# A nanobody against an ABM domain protein

The starting design is a 126-residue nanobody set against one face of an ABM domain-containing protein from Sphingomonadales. Nothing here is measured: every structure and every effect on binding comes from a model.

Target: MLTVLLIGRIKPGRELEFEKKIADLFRLVSEEPGCHGVTWGLTEVPGQYALIERYADSAALLAHRTSSHMKEHGPSLSELFDGSPTIVRFIENGDLLA

Starting design: QVQLQESGGGLVQAGGSLRLSCAASGNISSIEAMGWYRQAPGKERELVASIARSGSTLYADSVKGRFTISRDNAKNTVYLQMNSLKPEDTAVYYCAADTLDDDGDDGLFFGENLYWGQGTQVTVSS

Here is the predicted structure of the unmutated complex.
């Protein structure tokens, strides 16, 4: 399982716009064949959101990154962040036990 | 910097077969996944098949059971075996590679540019 964690602060006053856009986009992402789940929410830091996306592997992540819904909707979401978000990818702990 | 070179496209009758090749060069150790895409005239580019570094594969529903993606690590080449071809498979086929080096600020779920080949035409006549 390849997991993407994104943490970023949203431009002040744009939070409701972000929440509507991410809810709609994550509905489409959850329908991708290689997506095993998505979730998002506020952190304890005001205006800061966390996004979590679970993909079967890097082939599924490639399919996600090149999807028509990401090309259409990704840029407008990206513009709502106040600065650059932090993005971390990790493989769930099966490889650590090998 | 990854470079991709496709080959194997051409004209084939319906029901026939073709095998596309995509040779990768440059910083190939950074490639985490590769995929085949196609774009028919007037349509959006769509994923056909992808293959992970692990060898796991994913196929579009429209090609399942007819197309097979595979990799030869010794040649750094990814193949698309296309069987039982139909006229609706007519498109330009593109190879892509993803390095997952997302240090840039390019987008919410993107992070980085993909590497693309130049494309190869596949035409299936009825």
């Amino acid at each position: 399982m390849l997991t993407v964690l994104l943490i970023g602060r949203i431009k002040p006053g744009r939070e409701l716009e972000f929440e509507k856009k991410i809810a709609d986009l994550f509905r489409l992402v959850s329908e991708e064949p290689g997506c095993h789940g998505v979730t998002w929410g506020l952190t304890e830091v005001p205006g800061q959101y966390a996004l979590i996306e679970r993909y079967a592997d890097s082939a599924a992540l490639l399919a996600h990154r090149t999807s028509s819904h990401m090309k259409e909707h990704g840029p407008s979401l990206s513009e709502l962040f106040d600065g650059s978000p932090t993005i971390v990818r990790f493989i769930e702990n099966g490889d650590l036990l090998a | 910097q990854v470079q991709l070179q496709e080959s194997g496209g051409g004209l084939v009758q319906a029901g026939g077969s073709l095998r596309l090749s995509c040779a990768a060069s440059g910083n190939i150790s950074s490639i985490e996944a590769m995929g085949w895409y196609r774009q028919a005239p007037g349509k959006e580019r769509e994923l056909v098949a992808s293959i992970a570094r692990s060898g796991s594969t994913l196929y579009a529903d429209s090609v399942k059971g007819r197309f097979t993606i595979s990799r030869d690590n010794a040649k750094n080449t990814v193949y698309l075996q296309m069987n039982s071809l139909k006229p609706e498979d007519t498109a330009v086929y593109y190879c892509a590679a993803d390095t997952l080096d997302d240090d840039g600020d390019d987008g919410l779920f993107f992070g980085e540019n993909l590497y693309w080949g130049q494309g190869t035409q596949v035409t299936v006549s009825s």

Numbering runs sequentially along each chain, without an antibody scheme. The binder's CDR1, CDR2 and framework rest on the target helix from Ser58 to Thr66, where binder Asp98 forms a salt bridge with Arg65. The long CDR3 reaches further, laying Leu100 against target Leu61 and Arg89, and Leu108 against target Leu6, Leu51 and Phe81.

## CDR3 and its neighbors

Is binding lost with leucine 114 to isoleucine? No, it is predicted to be preserved. This CDR3 residue still rests on target Leu62 and now also meets Arg65, so a hydrophobic side chain of equal size seems to serve equally well. The starting design remains the running best.

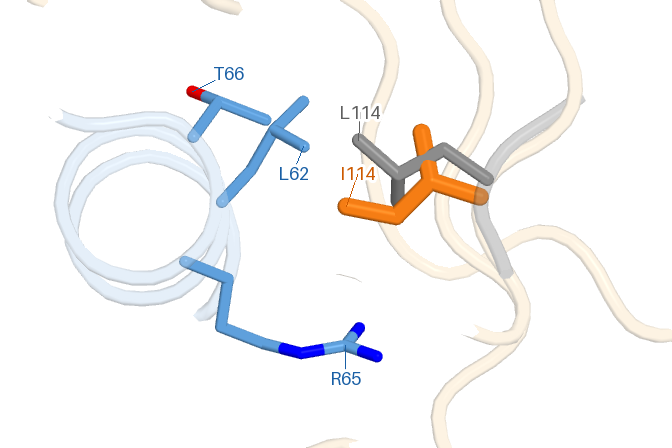
Leucine 114 to isoleucine near target Leu62, Arg65 and Thr66, with the old side chain gray, the new one orange and the target blue. These views use one predicted model apiece and draw its polar contacts as dashes; the discussion ignores those that don't recur across predictions.

Is leucine 100 to lysine tolerated without loss of affinity? No, predicted affinity falls sharply. The leucine lies against target Leu61 and Arg89, with a backbone hydrogen bond to the latter, whereas lysine only grazes Leu97. A positive charge probably sits badly between a leucine and an arginine.

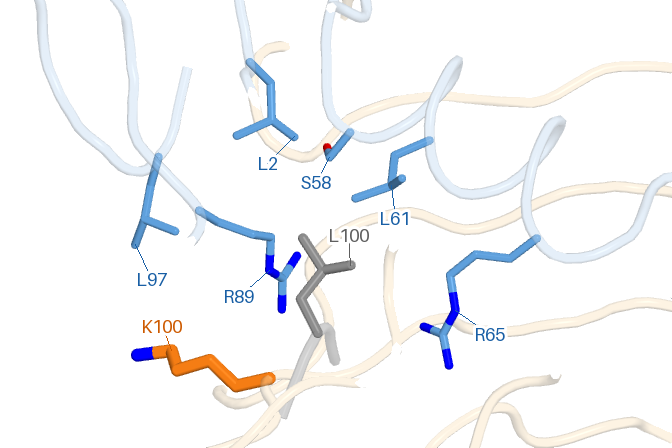
Leucine 100 to lysine, with target Leu61, Arg89 and Leu97.

Do serine 56 to threonine, aspartate 98 to serine and aspartate 106 to arginine together improve on the running best? No, the prediction is roughly equal, and none is kept. Thr56 gains a hydrogen bond to target Asp57, while Ser98 gives up the salt bridge to Arg65. Arg106 makes a backbone hydrogen bond to target Arg65 but brings its charge close to Arg89. Gains and losses may cancel.

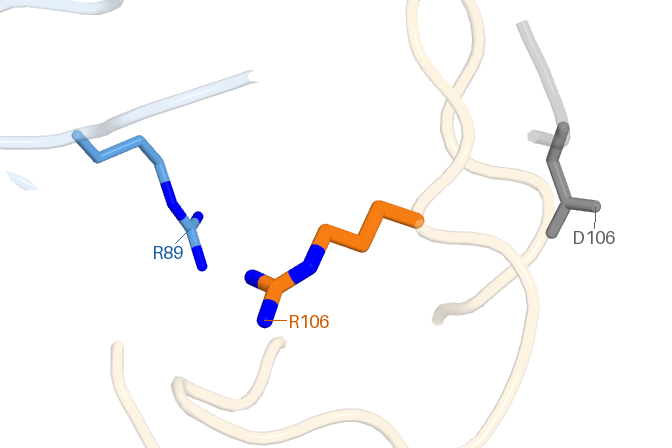
Aspartate 106 to arginine near target Arg89, with the old binder overlaid on the new pose.

## CDR2 and the start of the helix

In what direction, if any, does serine 56 to arginine move predicted binding? Steeply downward. The serine only brushes target Asp57 and Ala59. Arginine might seem a natural partner for the aspartate, yet the model finds no reliable placement for the binder, perhaps because the side chain is too bulky here.

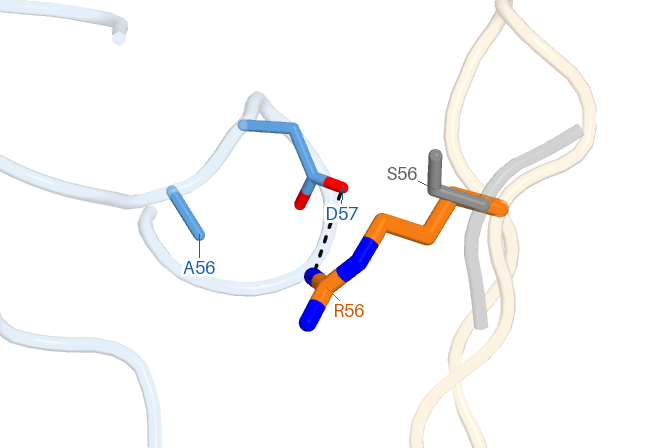
Serine 56 to arginine beside target Ala56 and Asp57.

Would isoleucine 51 to phenylalanine loosen the binder's grip? Yes, the predicted grip is far weaker, and the binding position becomes uncertain. The isoleucine hardly meets target Ala59, so lost contacts do not explain this. The larger ring may disturb the nanobody's own packing beneath CDR2.

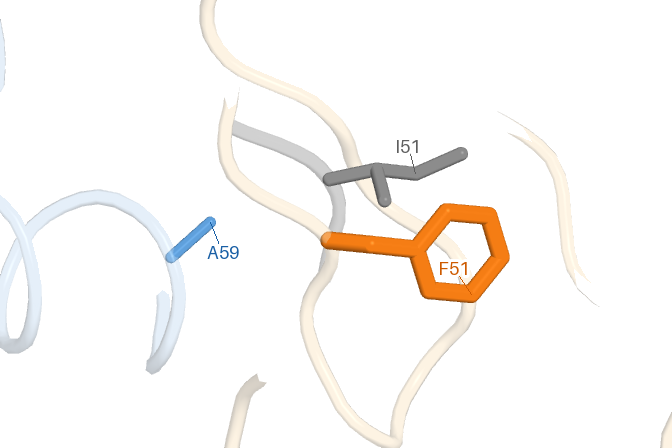
Isoleucine 51 to phenylalanine, with target Ala59.

## CDR3 along the helix and sheet

Is binding lost with leucine 114 to arginine? Yes, predicted binding declines greatly, leaving no dependable model of the complex. The swap removes a hydrophobic partner for target Leu62 and puts a positive charge near Arg65. Since isoleucine is tolerated, charge or length is the likely problem.

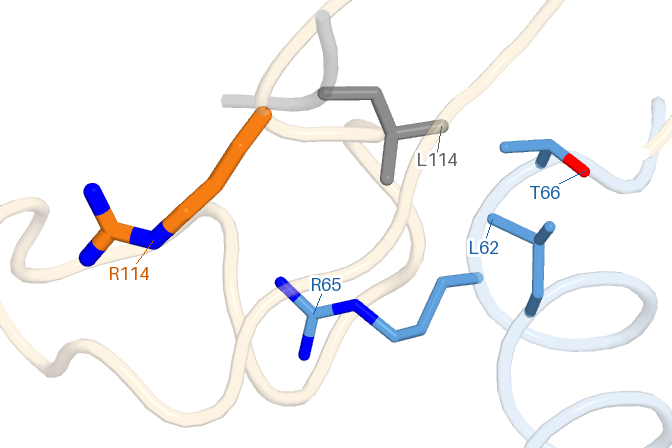
Leucine 114 to arginine near target Leu62, Arg65 and Thr66.

Are serine 56 to threonine, glycine 111 to alanine and leucine 114 to phenylalanine tolerated together? No, much of the predicted affinity is lost, and the binder has no clear placement. Gly111 skims target Arg65 and Leu114 rests on Leu62, so added bulk may crowd the helix. The trial cannot single out one swap.

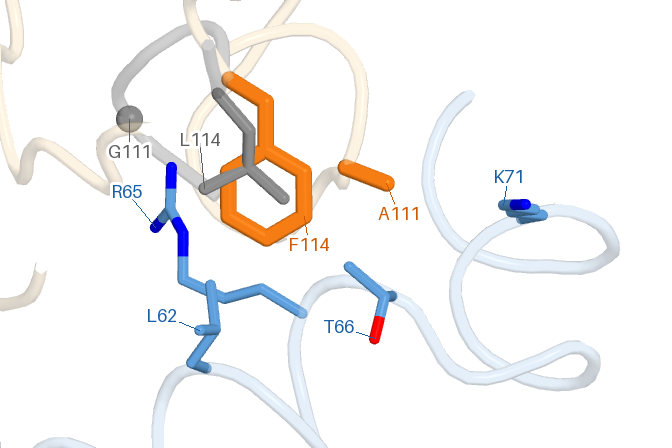
Leucine 114 to phenylalanine and glycine 111 to alanine, with target Leu62, Arg65, Thr66 and Lys71.

Is leucine 108 to lysine predicted to improve on the running best? No, it is a step backward. The leucine nestles among target Leu6, Leu51 and Phe81, while lysine finds no lasting contact and the binder shifts. Burying a charge in that hydrophobic patch is probably too costly.

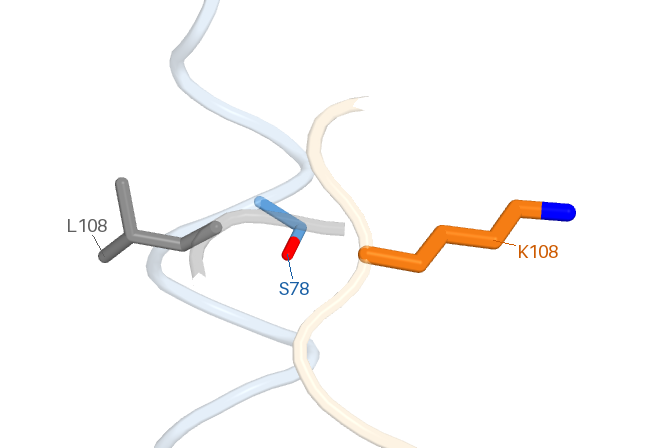
Leucine 108 to lysine near target Ser78, with the old binder overlaid on the new pose.

## The edges of the interface

Which way does glutamate 32 to leucine move predicted binding? Upward, and this becomes the running best. The CDR1 residue keeps its backbone hydrogen bond to target Ser58 and adds a hydrophobic contact with Leu96. Binder Arg53 also gains hydrogen bonds to target Ser58 and Leu97. Those gains appear to outweigh the packing lost between binder Asp98 and target Leu62, and between binder Leu100 and target Arg89.

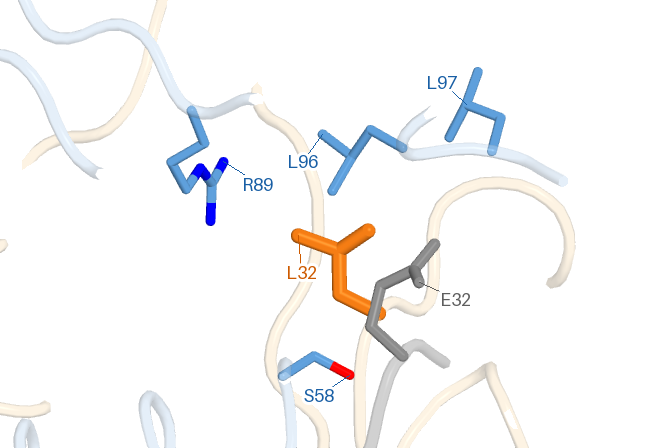
Glutamate 32 to leucine among target Ser58, Arg89, Leu96 and Leu97.

Would serine 56 to glycine loosen the grip? No, the predicted grip tightens, and the swap joins Leu32 in the running best. Both residues only brush target Asp57 and Ala59, so contacts do not explain the gain. Glycine may let the CDR2 turn adopt a more comfortable backbone shape.

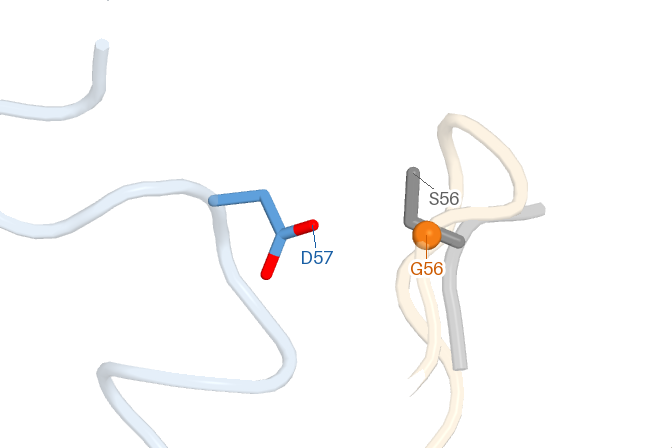
Serine 56 to glycine beside target Asp57.

Is binding lost with leucine 32 to glycine, aspartate 105 to serine and leucine 114 to glutamine? Yes, predicted binding collapses, with no trustworthy arrangement of the two chains. The swaps remove the leucines that meet target Leu96 and Leu62 and alter the residue hydrogen bonded to Ser84. Losing hydrophobic contact is a plausible cause, though the effects cannot be separated.

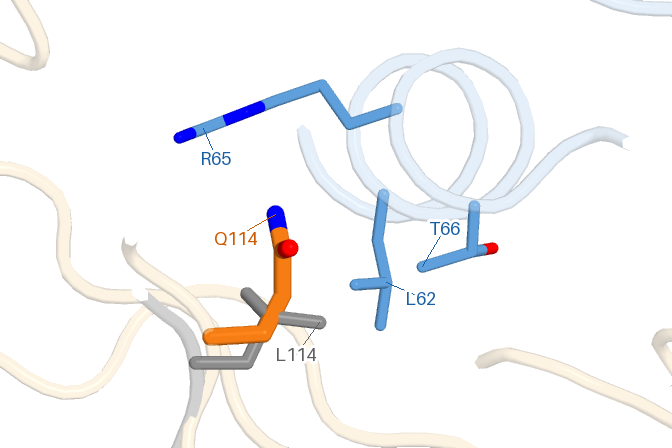
Leucine 114 to glutamine near target Leu62, Arg65 and Thr66.

Is alanine 33 to glycine tolerated? No, predicted affinity drops. The alanine fits against target Ser58 and Leu62, which glycine scarcely reaches. Even a single methyl group seems to fill useful space between CDR1 and the helix.

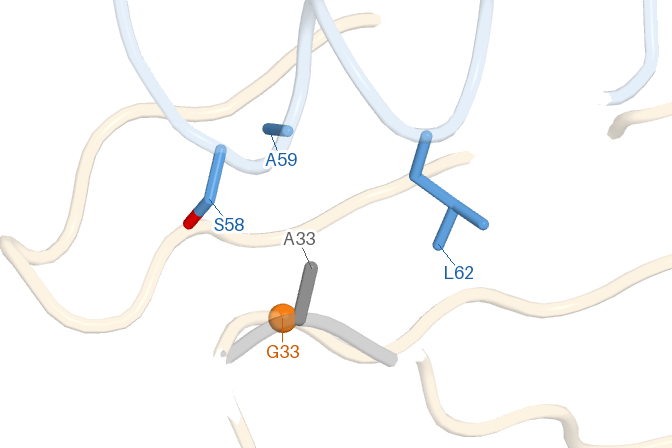
Alanine 33 to glycine, with target Ser58, Ala59 and Leu62.

## The middle of CDR3

Do aspartate 105 to threonine, phenylalanine 109 to tryptophan and glycine 111 to glutamate together improve on the running best? Yes, they are a predicted improvement, and all are carried forward. Phe109, by now lying on target Leu51, Met70 and Leu77, gives way to a tryptophan spanning Val4, Arg65, Ile87 and Arg89.

Glu111 keeps the backbone hydrogen bond to target Arg65, leans on Thr66 and forms a salt bridge with Lys71. Thr105 holds target Ser84 through a backbone hydrogen bond, and binder Asp102 gains one to Arg89. The broad ring and the new charge pair both suit this surface, but neither is tested alone.

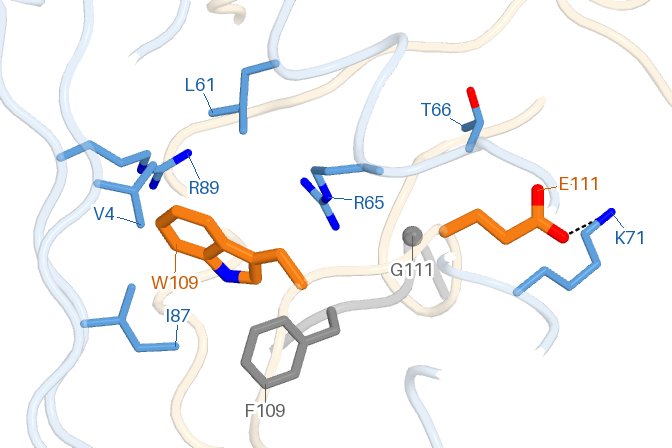
Phenylalanine 109 to tryptophan and glycine 111 to glutamate, with target Val4, Arg65, Thr66, Lys71, Ile87 and Arg89.

Where do leucine 100 to aspartate, leucine 108 to glutamine and glutamate 111 to aspartate take predicted binding? Downward. Asp100 still meets target Leu97, but Gln108 trades hydrophobic contact with Leu77 and Phe81 for a hydrogen bond to Ser78. The shorter Asp111 loses target Thr66 and Lys71, and binder Asp102 lets go of Arg65 and Arg89. Any of these may contribute.

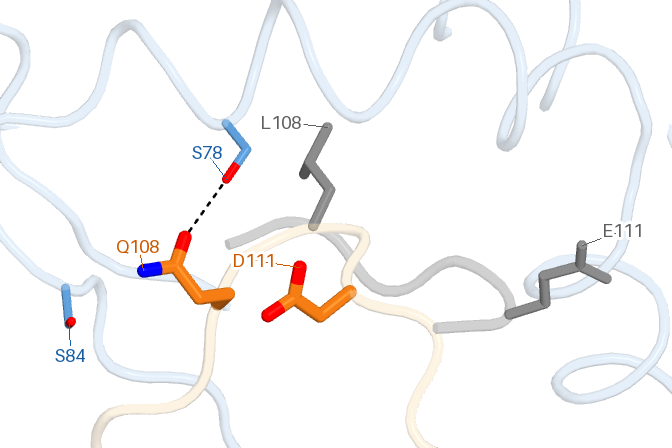
Leucine 108 to glutamine and glutamate 111 to aspartate, with target Ser78 and Ser84 and the old binder overlaid on the new pose.

Would glycine 107 to glutamate loosen the grip? Yes, the model expects a weaker hold. The glycine skims target Ser78, Pro85 and Ile87, and glutamate only grazes Arg65 and Ile87. Meanwhile binder Asp102, Leu108 and Leu114 lose contacts with target Arg89, Leu77 and Arg65, respectively, suggesting that the new side chain distorts the loop.

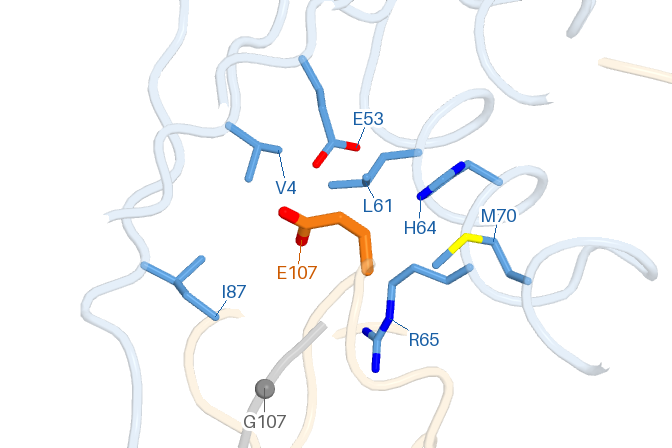
Glycine 107 to glutamate, with target Arg65 and Ile87 and the old binder overlaid on the new pose.

## Around the helix

Is binding lost with serine 50 to asparagine? No, it is predicted to hold steady. Asparagine keeps the hydrogen bond to the backbone of target Ala59 and adds contact with Leu62, while binder Leu47 leaves Ala63. Either small polar residue seems to fit, and the running best keeps serine.

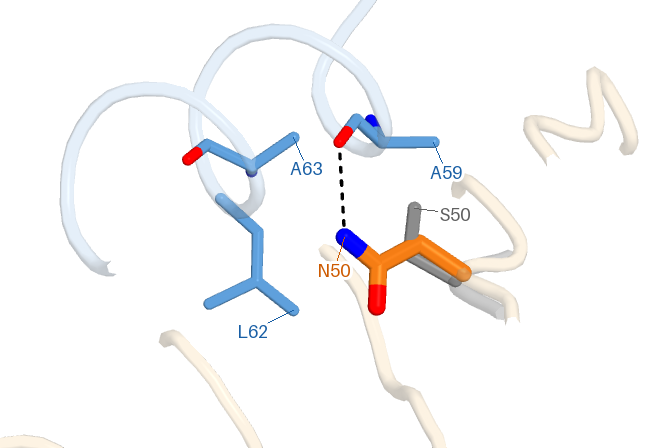
Serine 50 to asparagine beside target Ala59, Leu62 and Ala63.

Are leucine 32 to isoleucine, alanine 33 to serine and asparagine 113 to proline tolerated together? No, predicted affinity falls a long way. Locally little is lost: Ile32 still meets target Leu96, Ser33 adds a hydrogen bond to Ser58, and Pro113, like the asparagine, just brushes Arg65. However, binder Arg53 loses its bond to target Ser58, and Asp102 loses Arg65 and Arg89. Altered loop shapes could be responsible.

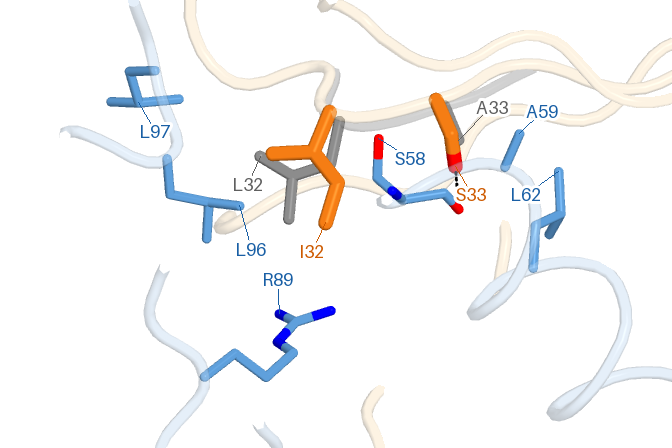
Leucine 32 to isoleucine and alanine 33 to serine, with target Ser58, Leu62 and Leu96.

Do alanine 33 to serine, leucine 58 to isoleucine and tryptophan 109 to glutamate improve on the running best? No, they are predicted to be a large step backward. Ser33 again bonds to target Ser58, and Ile58 keeps Ala60 while exchanging Ala63 for Ala59. Glu109 abandons all the tryptophan's contacts and only grazes target Ser78. That is the most visible loss, although Ser33 also appears in the previous trial and cannot be cleared.

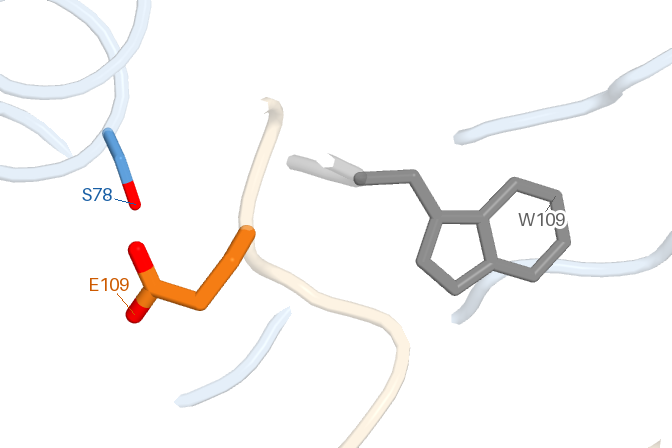
Tryptophan 109 to glutamate near target Ser78, with the old binder overlaid on the new pose.

## What this target wants

The overall best carries Leu32, Gly56, Thr105, Trp109 and Glu111. It is predicted to bind far better than the start, and its interface is modelled with confidence.

Final design: QVQLQESGGGLVQAGGSLRLSCAASGNISSILAMGWYRQAPGKERELVASIARSGGTLYADSVKGRFTISRDNAKNTVYLQMNSLKPEDTAVYYCAADTLDDDGTDGLWFEENLYWGQGTQVTVSS

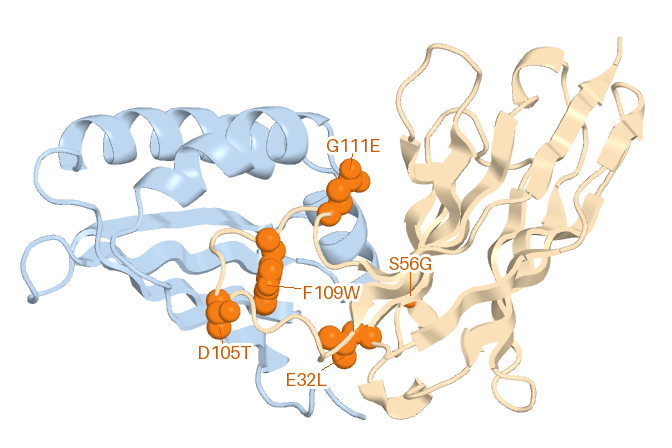
The whole final complex, with the target pale blue, the binder pale orange and the side chains that differ from the start as orange spheres.

The predictions favor hydrophobic binder side chains on the target's nonpolar patches: Leu32 on Leu96, Leu108 on Leu77 and Phe81, and leucine or isoleucine at 114 on Leu62. They also favor keeping binder Leu100, which ends up on target Leu97. Small residues suit the close approaches, with alanine at binder position 33, glycine at 56 and 107, and serine or asparagine at 50.

Around the target's basic residues, the favored design pairs binder Asp98 and Asp102 with Arg65 and Glu111 with Lys71, and spreads Trp109 from Val4 and Ile87 to Arg65 and Arg89. The support for Trp109 and Glu111 comes only from combined swaps.

The predictions argue against lysine at binder positions 100 and 108, arginine at 56 and 114, phenylalanine at 51, glycine at 33 and glutamate at 107. An opposite charge on the target nearby is not enough to justify a charged swap, and even positions that hardly contact the target can matter, probably by shaping the loops that do.